A tyrosine, with its broad ring and hydroxyl tip, stands out among the many small residues in the loops that form this site on bacterial serine acetyltransferase. The binder designed against it is a nanobody, numbered sequentially along its chain rather than by an antibody scheme.

Target sequence: MIFLGCDIGLALPKSIFLPHPFGIVIHGNSKIGNDVVIGHQVTLGGRDLSADAPIIEDGAYLGAGAKILGGVRIGRGATVGANAVVTKDVPAGKTVVGANRLLDGKSFYALD

Starting nanobody: EVQLVESGGGLVQAGGSLRLSCVASGIEYMSPGMAWYRQPPGNERDWVATINYDKQFYADSVKGRFTVSRDNAKNTLYLQMNSLEPEDTATYYCWDQERLIWGQGTLVTVSS

Computed backbone of the complex, before any changes:
Amino acid sequence: MIFLGCDIGLALPKSIFLPHPFGIVIHGNSKIGNDVVIGHQVTLGGRDLSADAPIIEDGAYLGAGAKILGGVRIGRGATVGANAVVTKDVPAGKTVVGANRLLDGKSFYALD
Amino acid sequence: EVQLVESGGGLVQAGGSLRLSCVASGIEYMSPGMAWYRQPPGNERDWVATINYDKQFYADSVKGRFTVSRDNAKNTLYLQMNSLEPEDTATYYCWDQERLIWGQGTLVTVSS
């Protein structure tokens, strides 16, 4: 396995699952439990004016592309869906996802 | 189309056992992270157990009585439920943490 394109600022626990070890960024102040799944392109980052970083509890599943920012706690066995942006705590066993918005084509400027 | 179909529910006396199955179809492989949830009548869906690769995690209420496992060759997730109590009465759901899909549920009723 080639460890390429990752910026990991701490020693990971030995019992961590990296299905695709690419594009992962982990702030050195993060805390990561055992048996966490970390998808590719996950960011565990800081936020704004604080040195706080995410706390990931045992058995959490971090979907590919998730951005987990600040001193938030991701609870035991929780799920963070692919590409979710997480800035609030996720309780144990709970799931947070990012949601798409279907555009109906009525606006000439879809991003207005 | 990817589907999760639970089976094995039914009526059982307190102290009894049941084995639930969740068969995943429309995919070549079951996701590395799978979970069981349950919804007691009139209540919210609660986390029961998670299996990330070969590691299992349990809610406190079922620890020591329930065992989650899987057979990747059959795309099947299992929940062995022993020493069942009336409080275990619920519809049990399979959850795919990667694909973010639920099964249809299987009803377990534990009578005293």

Every structure and binding outcome here is computed rather than measured. Each mutant carries one edit and is compared with the baseline, the best design up to that point.

## Mutant 1: position 53

Q: If tyrosine 53 to phenylalanine were made in CDR2, would the nanobody lose grip on the target?

A: Yes, its predicted grip loosens. The edit removes a hydroxyl and keeps the ring. Neither the starting design nor the mutant is placed reliably on the target, so contacts cannot explain the decline. Tyr53 stays.

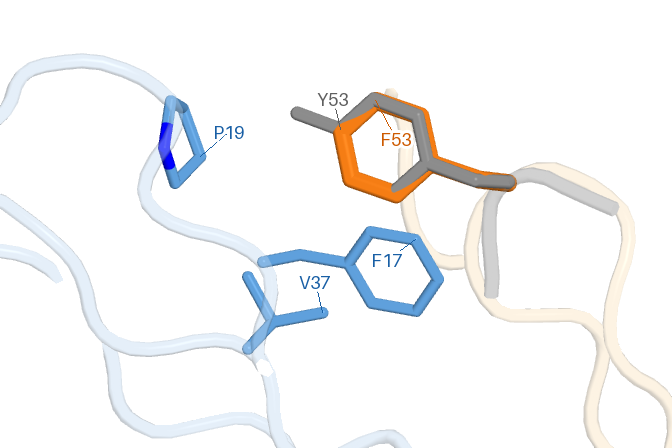
Tyrosine 53 to phenylalanine, with the old side chain in gray, the new one in orange and target Phe17, Pro19 and Val37 in blue. Here and below, any dashes link polar atoms that lie close in one sampled model; the text counts only contacts that most of the models share.

## Mutant 2: position 100

Q: Is leucine 100 to histidine, in CDR3, deleterious to binding?

A: Yes, it is predicted to be deleterious. A polar ring replaces a hydrophobic side chain, but with both complexes uncertain, no particular contact can be blamed. The baseline keeps Leu100.

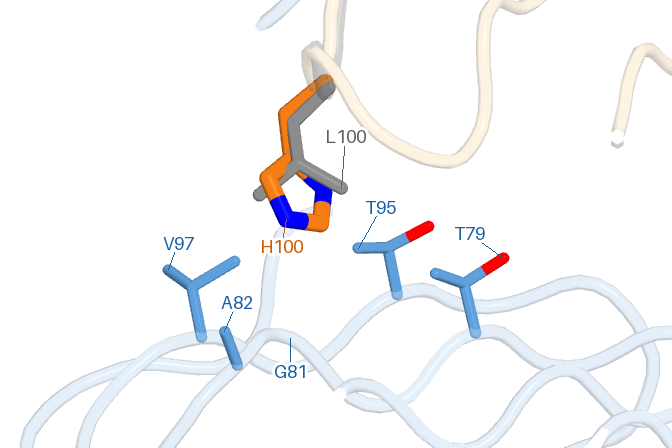
Leucine 100 to histidine near target Thr79, Gly81, Thr95 and Val97, with the old binder laid onto the new pose.

## Mutant 3: position 55

Q: Is there any binding benefit from lysine 55 to leucine in CDR2?

A: None; it is a predicted liability. The edit gives up a positive charge for a shorter, oily side chain. There is still no dependable interface to supply a reason, and Lys55 remains.

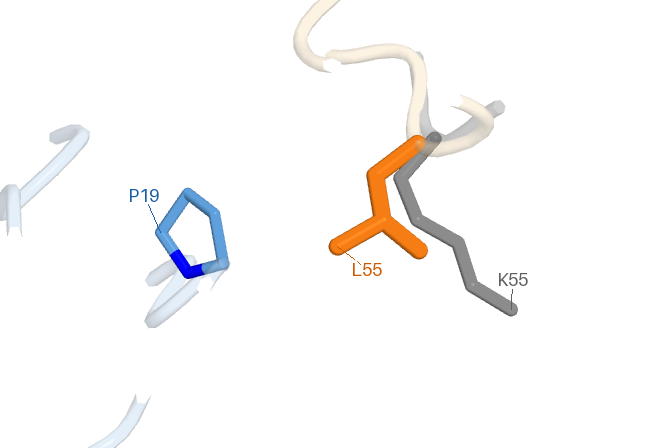
Lysine 55 to leucine near target Pro19, with the old binder laid onto the new pose.

## Mutant 4: position 57

Q: Would phenylalanine 57 to histidine, in CDR2, cost the nanobody its grip?

A: No, its predicted grip becomes far tighter. With Phe57 the nanobody has no trustworthy position on the target. With His57 it does, and the new side chain hydrogen-bonds to target Asp35 while resting against Asp35, Asp58 and Gly59.

Histidine keeps a flat ring but adds nitrogens capable of hydrogen bonding, which probably suits this acidic patch better than plain hydrocarbon. This mutant becomes the baseline.

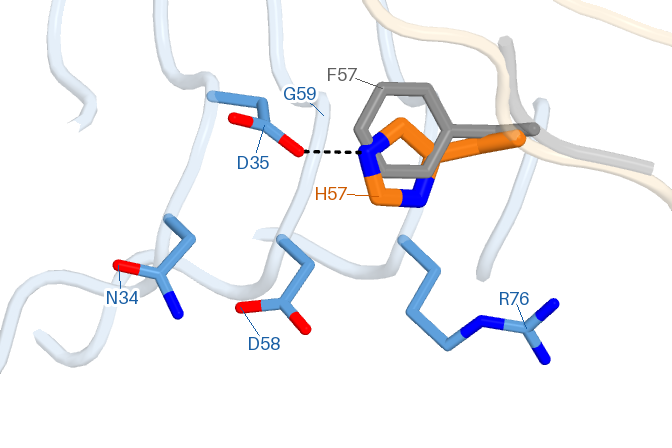
Phenylalanine 57 to histidine beside target Asp35, Asp58, Gly59 and Arg76.

## Mutant 5: position 57

Q: Is histidine 57 to glutamate harmful to binding?

A: Yes, the predicted harm is large. His57 bonds to target Asp35 and lies against Asp58 and Gly59, whereas the glutamate mutant cannot be docked with confidence. A likely cause is repulsion from putting a carboxylate beside these aspartates. His57 is retained.

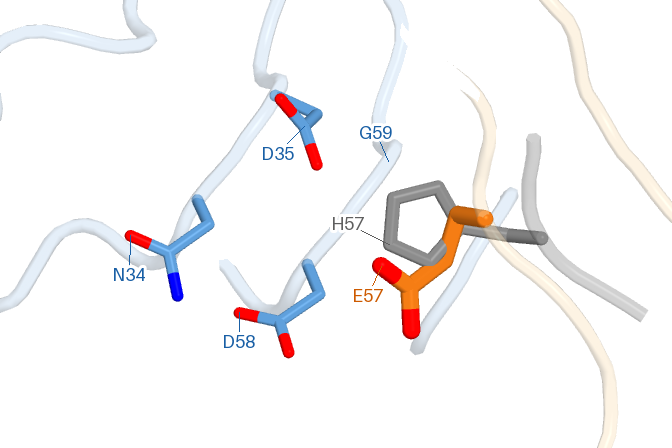
Histidine 57 to glutamate beside target Asn34, Asp35, Asp58 and Gly59.

## Mutant 6: position 97

Q: Does glutamine 97 to arginine, in CDR3, bring any binding benefit?

A: Yes, a predicted benefit. Gln97 leans on target Tyr61 and Thr79 and hydrogen-bonds to Thr79. Arg97 keeps the Tyr61 contact and the Thr79 bond, and adds hydrogen bonds to the backbone of target Gly59, Gly77 and Ala78. Its long reach and donor-rich tip seem well matched to backbone carbonyls left accessible by small residues.

Elsewhere, binder Thr50 meets target Gly77 and binder Asn52 bonds to the backbone of target Ala60, while binder Trp95 loses its bond to target Thr79. Arg97 joins His57 in the baseline.

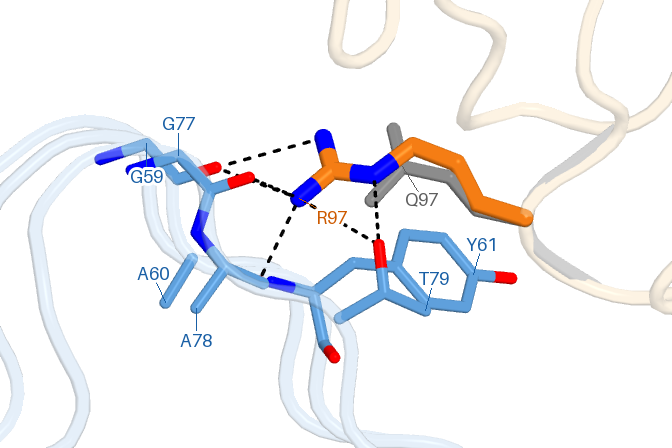
Glutamine 97 to arginine among target Gly59, Tyr61, Gly77, Ala78 and Thr79.

## Mutant 7: position 54

Q: If aspartate 54 to valine were made in CDR2, would the grip loosen?

A: Yes, the modelled grip loosens greatly. Asp54 only grazes target Phe17, yet with valine the complex is no longer predicted with confidence. So slight a contact does not explain the loss. Aspartate often stabilizes tight turns, so it may be shaping CDR2. Asp54 stays.

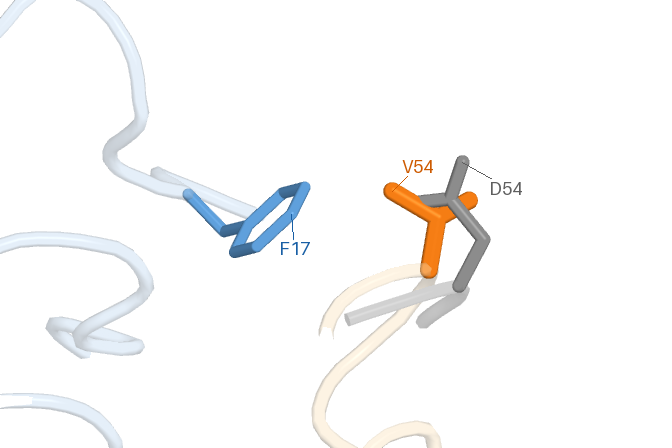
Aspartate 54 to valine near target Phe17, with the mutant laid onto the earlier design's pose.

## Mutant 8: position 57

Q: Is histidine 57 to tyrosine deleterious to binding?

A: Yes, strongly so in the prediction. Like histidine, Tyr57 hydrogen-bonds to target Asp35 and sits against Asp35, Asp58 and Gly59, and it also reaches Arg76. However, binder Trp47 and Thr50 both lose touch with target Gly77.

The larger ring may hold that part of the nanobody away from the target, which would also fit the poor showing of phenylalanine. A bond to Asp35 is apparently not enough, and the baseline keeps His57.

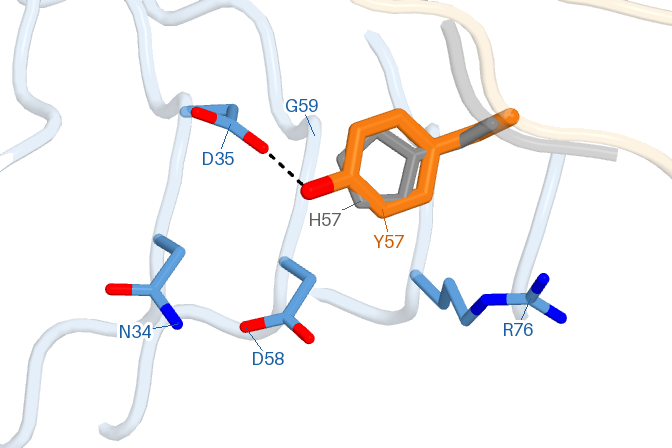
Histidine 57 to tyrosine beside target Asp35, Asp58, Gly59 and Arg76.

## Mutant 9: position 97

Q: Is there any binding benefit from arginine 97 to tryptophan?

A: None; it is a large predicted liability. Arg97 bonds to target Thr79 and the backbone of Gly59, Gly77 and Ala78, while the tryptophan mutant finds no convincing binding arrangement. A rigid indole could in principle lie against target Tyr61, but it probably cannot reproduce that spread of hydrogen bonds. Arg97 remains.

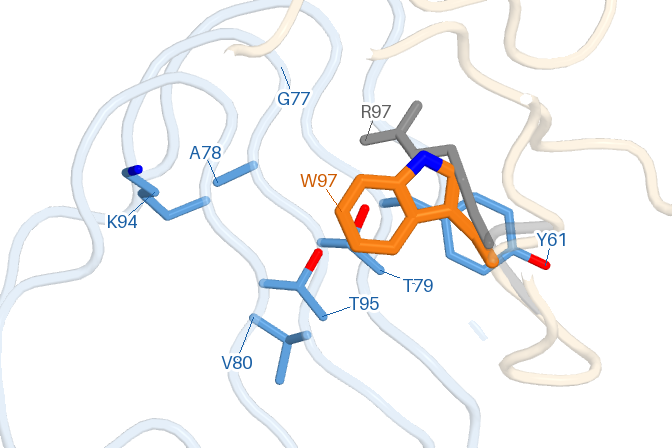
Arginine 97 to tryptophan near target Tyr61, Gly77, Ala78 and Thr79, with the mutant laid onto the earlier design's pose.

## Mutant 10: position 97

Q: Would arginine 97 to serine weaken the nanobody's grip?

A: Yes, the expected grip is far weaker, and the nanobody's placement becomes uncertain. Serine can hydrogen-bond, but it is presumably too short to reach the target backbone that arginine engages or to cover Tyr61. The baseline is unchanged.

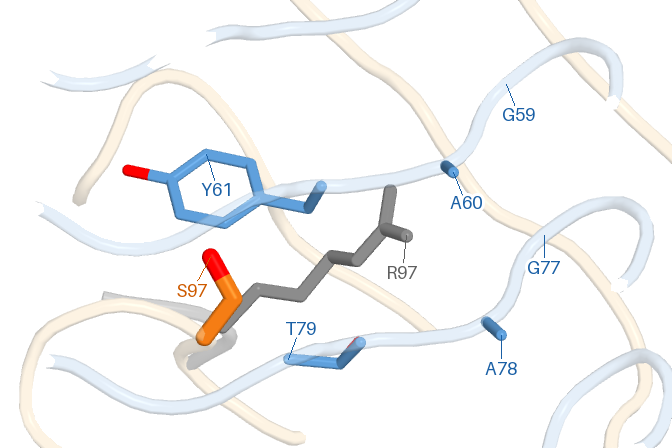
Arginine 97 to serine near target Gly59, Tyr61, Gly77 and Thr79, with the mutant laid onto the earlier design's pose.

## Mutant 11: position 58

Q: Is tyrosine 58 to arginine, in CDR2, deleterious to binding?

A: No; it is predicted to be advantageous. Both residues hydrogen-bond to target Arg76 through their own backbone, so the direct contact is the same. The visible change is that binder Trp47 now touches target Ala92. The benefit may be indirect, through charge or a small shift in the nanobody's seating, but the contacts do not settle it. Arg58 enters the baseline alongside His57 and Arg97.

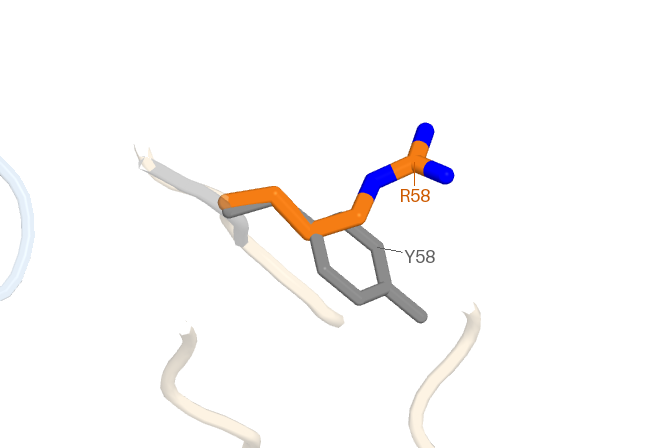
Tyrosine 58 to arginine, with no target residue close enough to be drawn.

## Mutant 12: position 53

Q: Does binding gain anything from tyrosine 53 to threonine?

A: No, the edit is a predicted liability. Tyr53 nestles against target Phe17 and Val37, whereas Thr53 reaches only Phe17. Binder Pro32 gains contact with Phe17, but binder Asn52 and Lys55 lose theirs, and binder Trp47 leaves target Ala92.

The small side chain probably covers this hydrophobic patch less well. Since phenylalanine also fared worse in the starting design, the ring may not be all that tyrosine contributes. Tyr53 is kept.

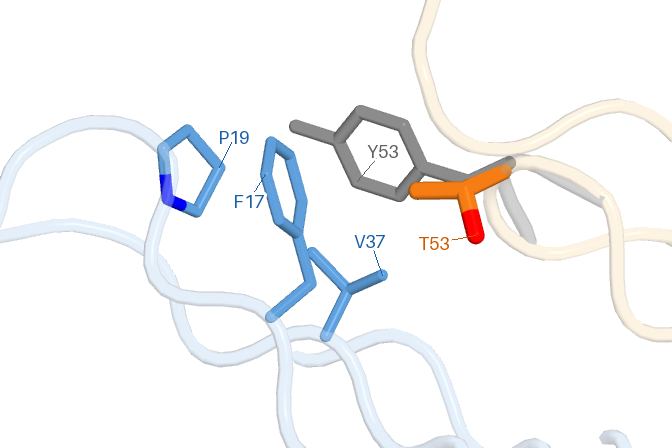
Tyrosine 53 to threonine beside target Phe17, Pro19 and Val37.

## Mutant 13: position 97

Q: If arginine 97 to phenylalanine were made, would the nanobody lose grip?

A: Yes, its computed grip falls sharply, and no reliable complex emerges. The phenylalanine side chain has no donors for the bonds arginine makes to target Thr79 and the nearby backbone. As with tryptophan, an aromatic partner for target Tyr61 seems a poor substitute. Arg97 stays.

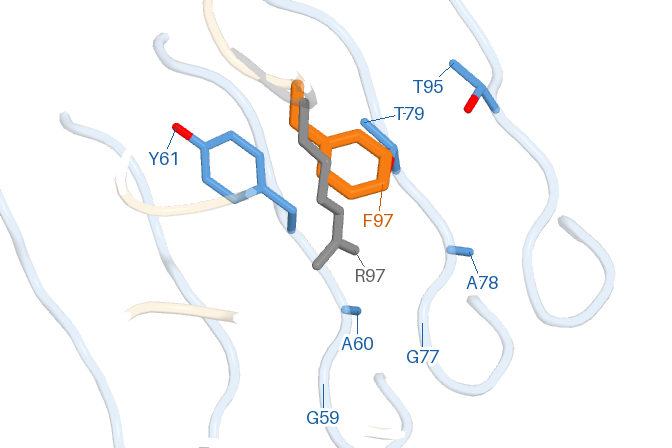
Arginine 97 to phenylalanine near target Tyr61, Gly77, Ala78 and Thr79, with the mutant laid onto the earlier design's pose.

## Mutant 14: position 58

Q: Is arginine 58 to lysine detrimental to binding?

A: No, it is predicted to be about neutral. Lys58 preserves the bond from its backbone to target Arg76. Binder Trp47 loses target Ala92 at no clear cost, so that contact is unlikely to account for arginine's advantage over tyrosine. A flexible, positive side chain may be what counts. With nothing gained, the baseline keeps Arg58.

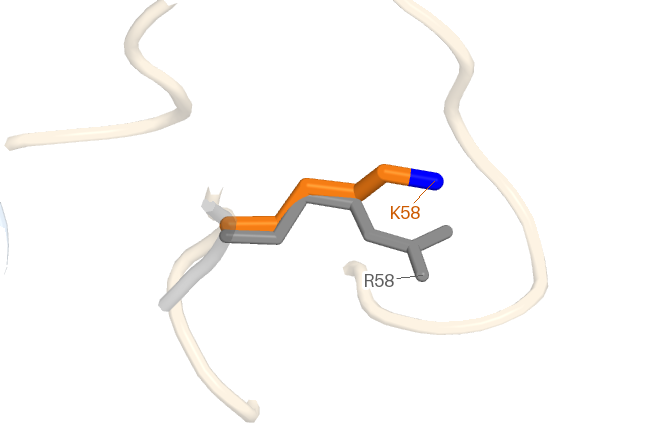
Arginine 58 to lysine, with no target residue close enough to be drawn.

## Mutant 15: position 97

Q: Is there any binding benefit from arginine 97 to glutamate?

A: None; the predicted penalty is large. The well-defined complex seen with arginine gives way to an uncertain one. Glutamate offers hydrogen-bond acceptors where the backbone carbonyls of target Gly59, Gly77 and Ala78 presumably need donors. Arg97 is retained.

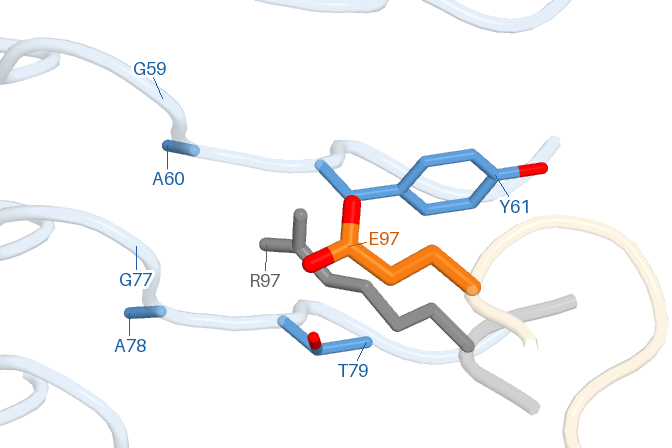
Arginine 97 to glutamate among target Gly59, Tyr61, Gly77, Ala78 and Thr79.

## Mutant 16: position 97

Q: Would arginine 97 to glutamine, restoring the starting residue, loosen the grip?

A: Yes, the predicted grip is far looser. Gln97 lies against target Tyr61 and Thr79 and bonds to Thr79, but the backbone bonds to Gly59, Gly77 and Ala78 disappear. Binder Trp95 regains its bond to target Thr79, while binder Trp47 and Thr50 part from target Ala92 and Gly77, respectively.

Because the Tyr61 contact and Thr79 bond survive, the backbone bonds look like the main source of arginine's advantage. The baseline keeps Arg97.

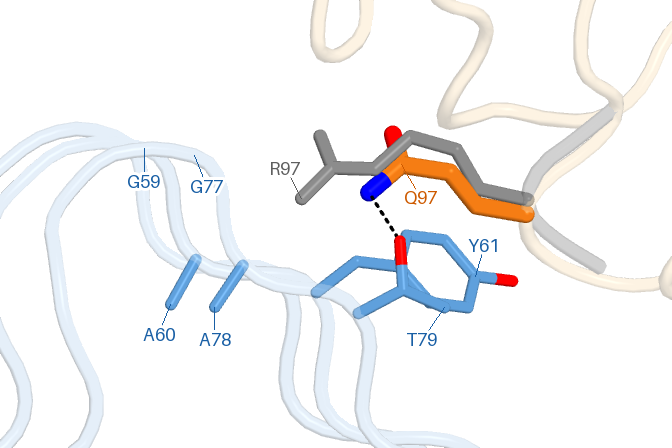
Arginine 97 to glutamine among target Gly59, Tyr61, Gly77, Ala78 and Thr79.

## Mutant 17: position 32

Q: Is proline 32 to arginine, in CDR1, deleterious to binding?

A: No, it is roughly neutral in the prediction. Pro32 just brushes target Tyr61, and Arg32 makes no lasting contact with the target. The position seems to lie at the rim of the interface, with little to lose or gain from this edit. Pro32 stays.

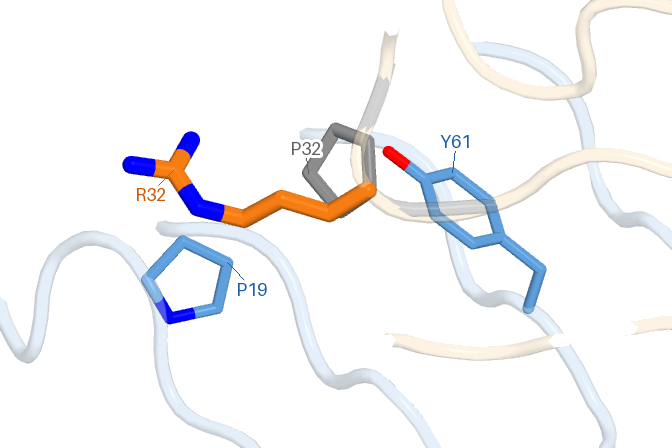
Proline 32 to arginine near target Pro19 and Tyr61.

## What the target wants

The best design carries phenylalanine 57 to histidine, tyrosine 58 to arginine and glutamine 97 to arginine. It is predicted to bind far better than the start, and its interface is modelled with moderate confidence.

Final nanobody: EVQLVESGGGLVQAGGSLRLSCVASGIEYMSPGMAWYRQPPGNERDWVATINYDKQHRADSVKGRFTVSRDNAKNTLYLQMNSLEPEDTATYYCWDRERLIWGQGTLVTVSS

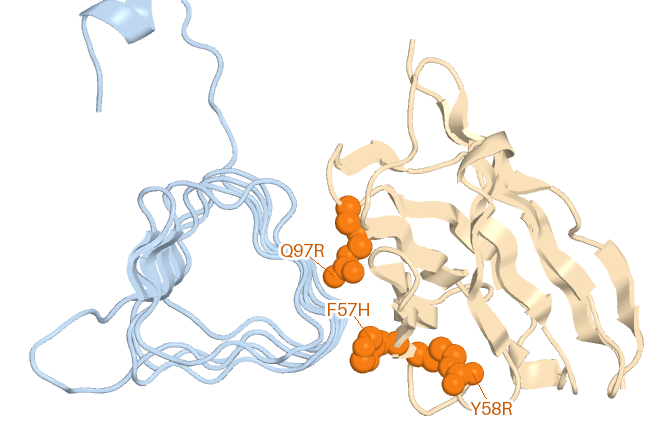
The final complex, with the target in pale blue, the binder in pale orange and the side chains that differ from the start as orange spheres.

The predictions favor polar side chains of the proper size at binder positions 97 and 57. Position 97 wants arginine, which reaches the backbone of target Gly59, Gly77 and Ala78 while contacting Tyr61 and Thr79. Position 57 wants histidine, a compact hydrogen-bonding ring beside target Asp35 and Asp58. Around them, the predictions favor Tyr53 against target Phe17 and Val37, Asp54 in CDR2, and arginine or lysine at 58. Lys55 and Leu100 are also preferred, though each was tested only once, before the complex was well defined.

Unedited binder residues complete the modelled interface, and their individual worth is untested. Asn52 bonds to the backbone of target Asp35, Gly59 and Ala60, and Tyr37 to that of target Gly93. Binder Asp60 forms a salt bridge with target Arg76, and binder Trp47 covers target Arg76, Gly77, Ala92 and Gly93.

The predictions argue against acidic residues or bulky aromatic rings at binder positions 57 and 97, shorter polar side chains at 97, phenylalanine or threonine at 53, and valine at 54.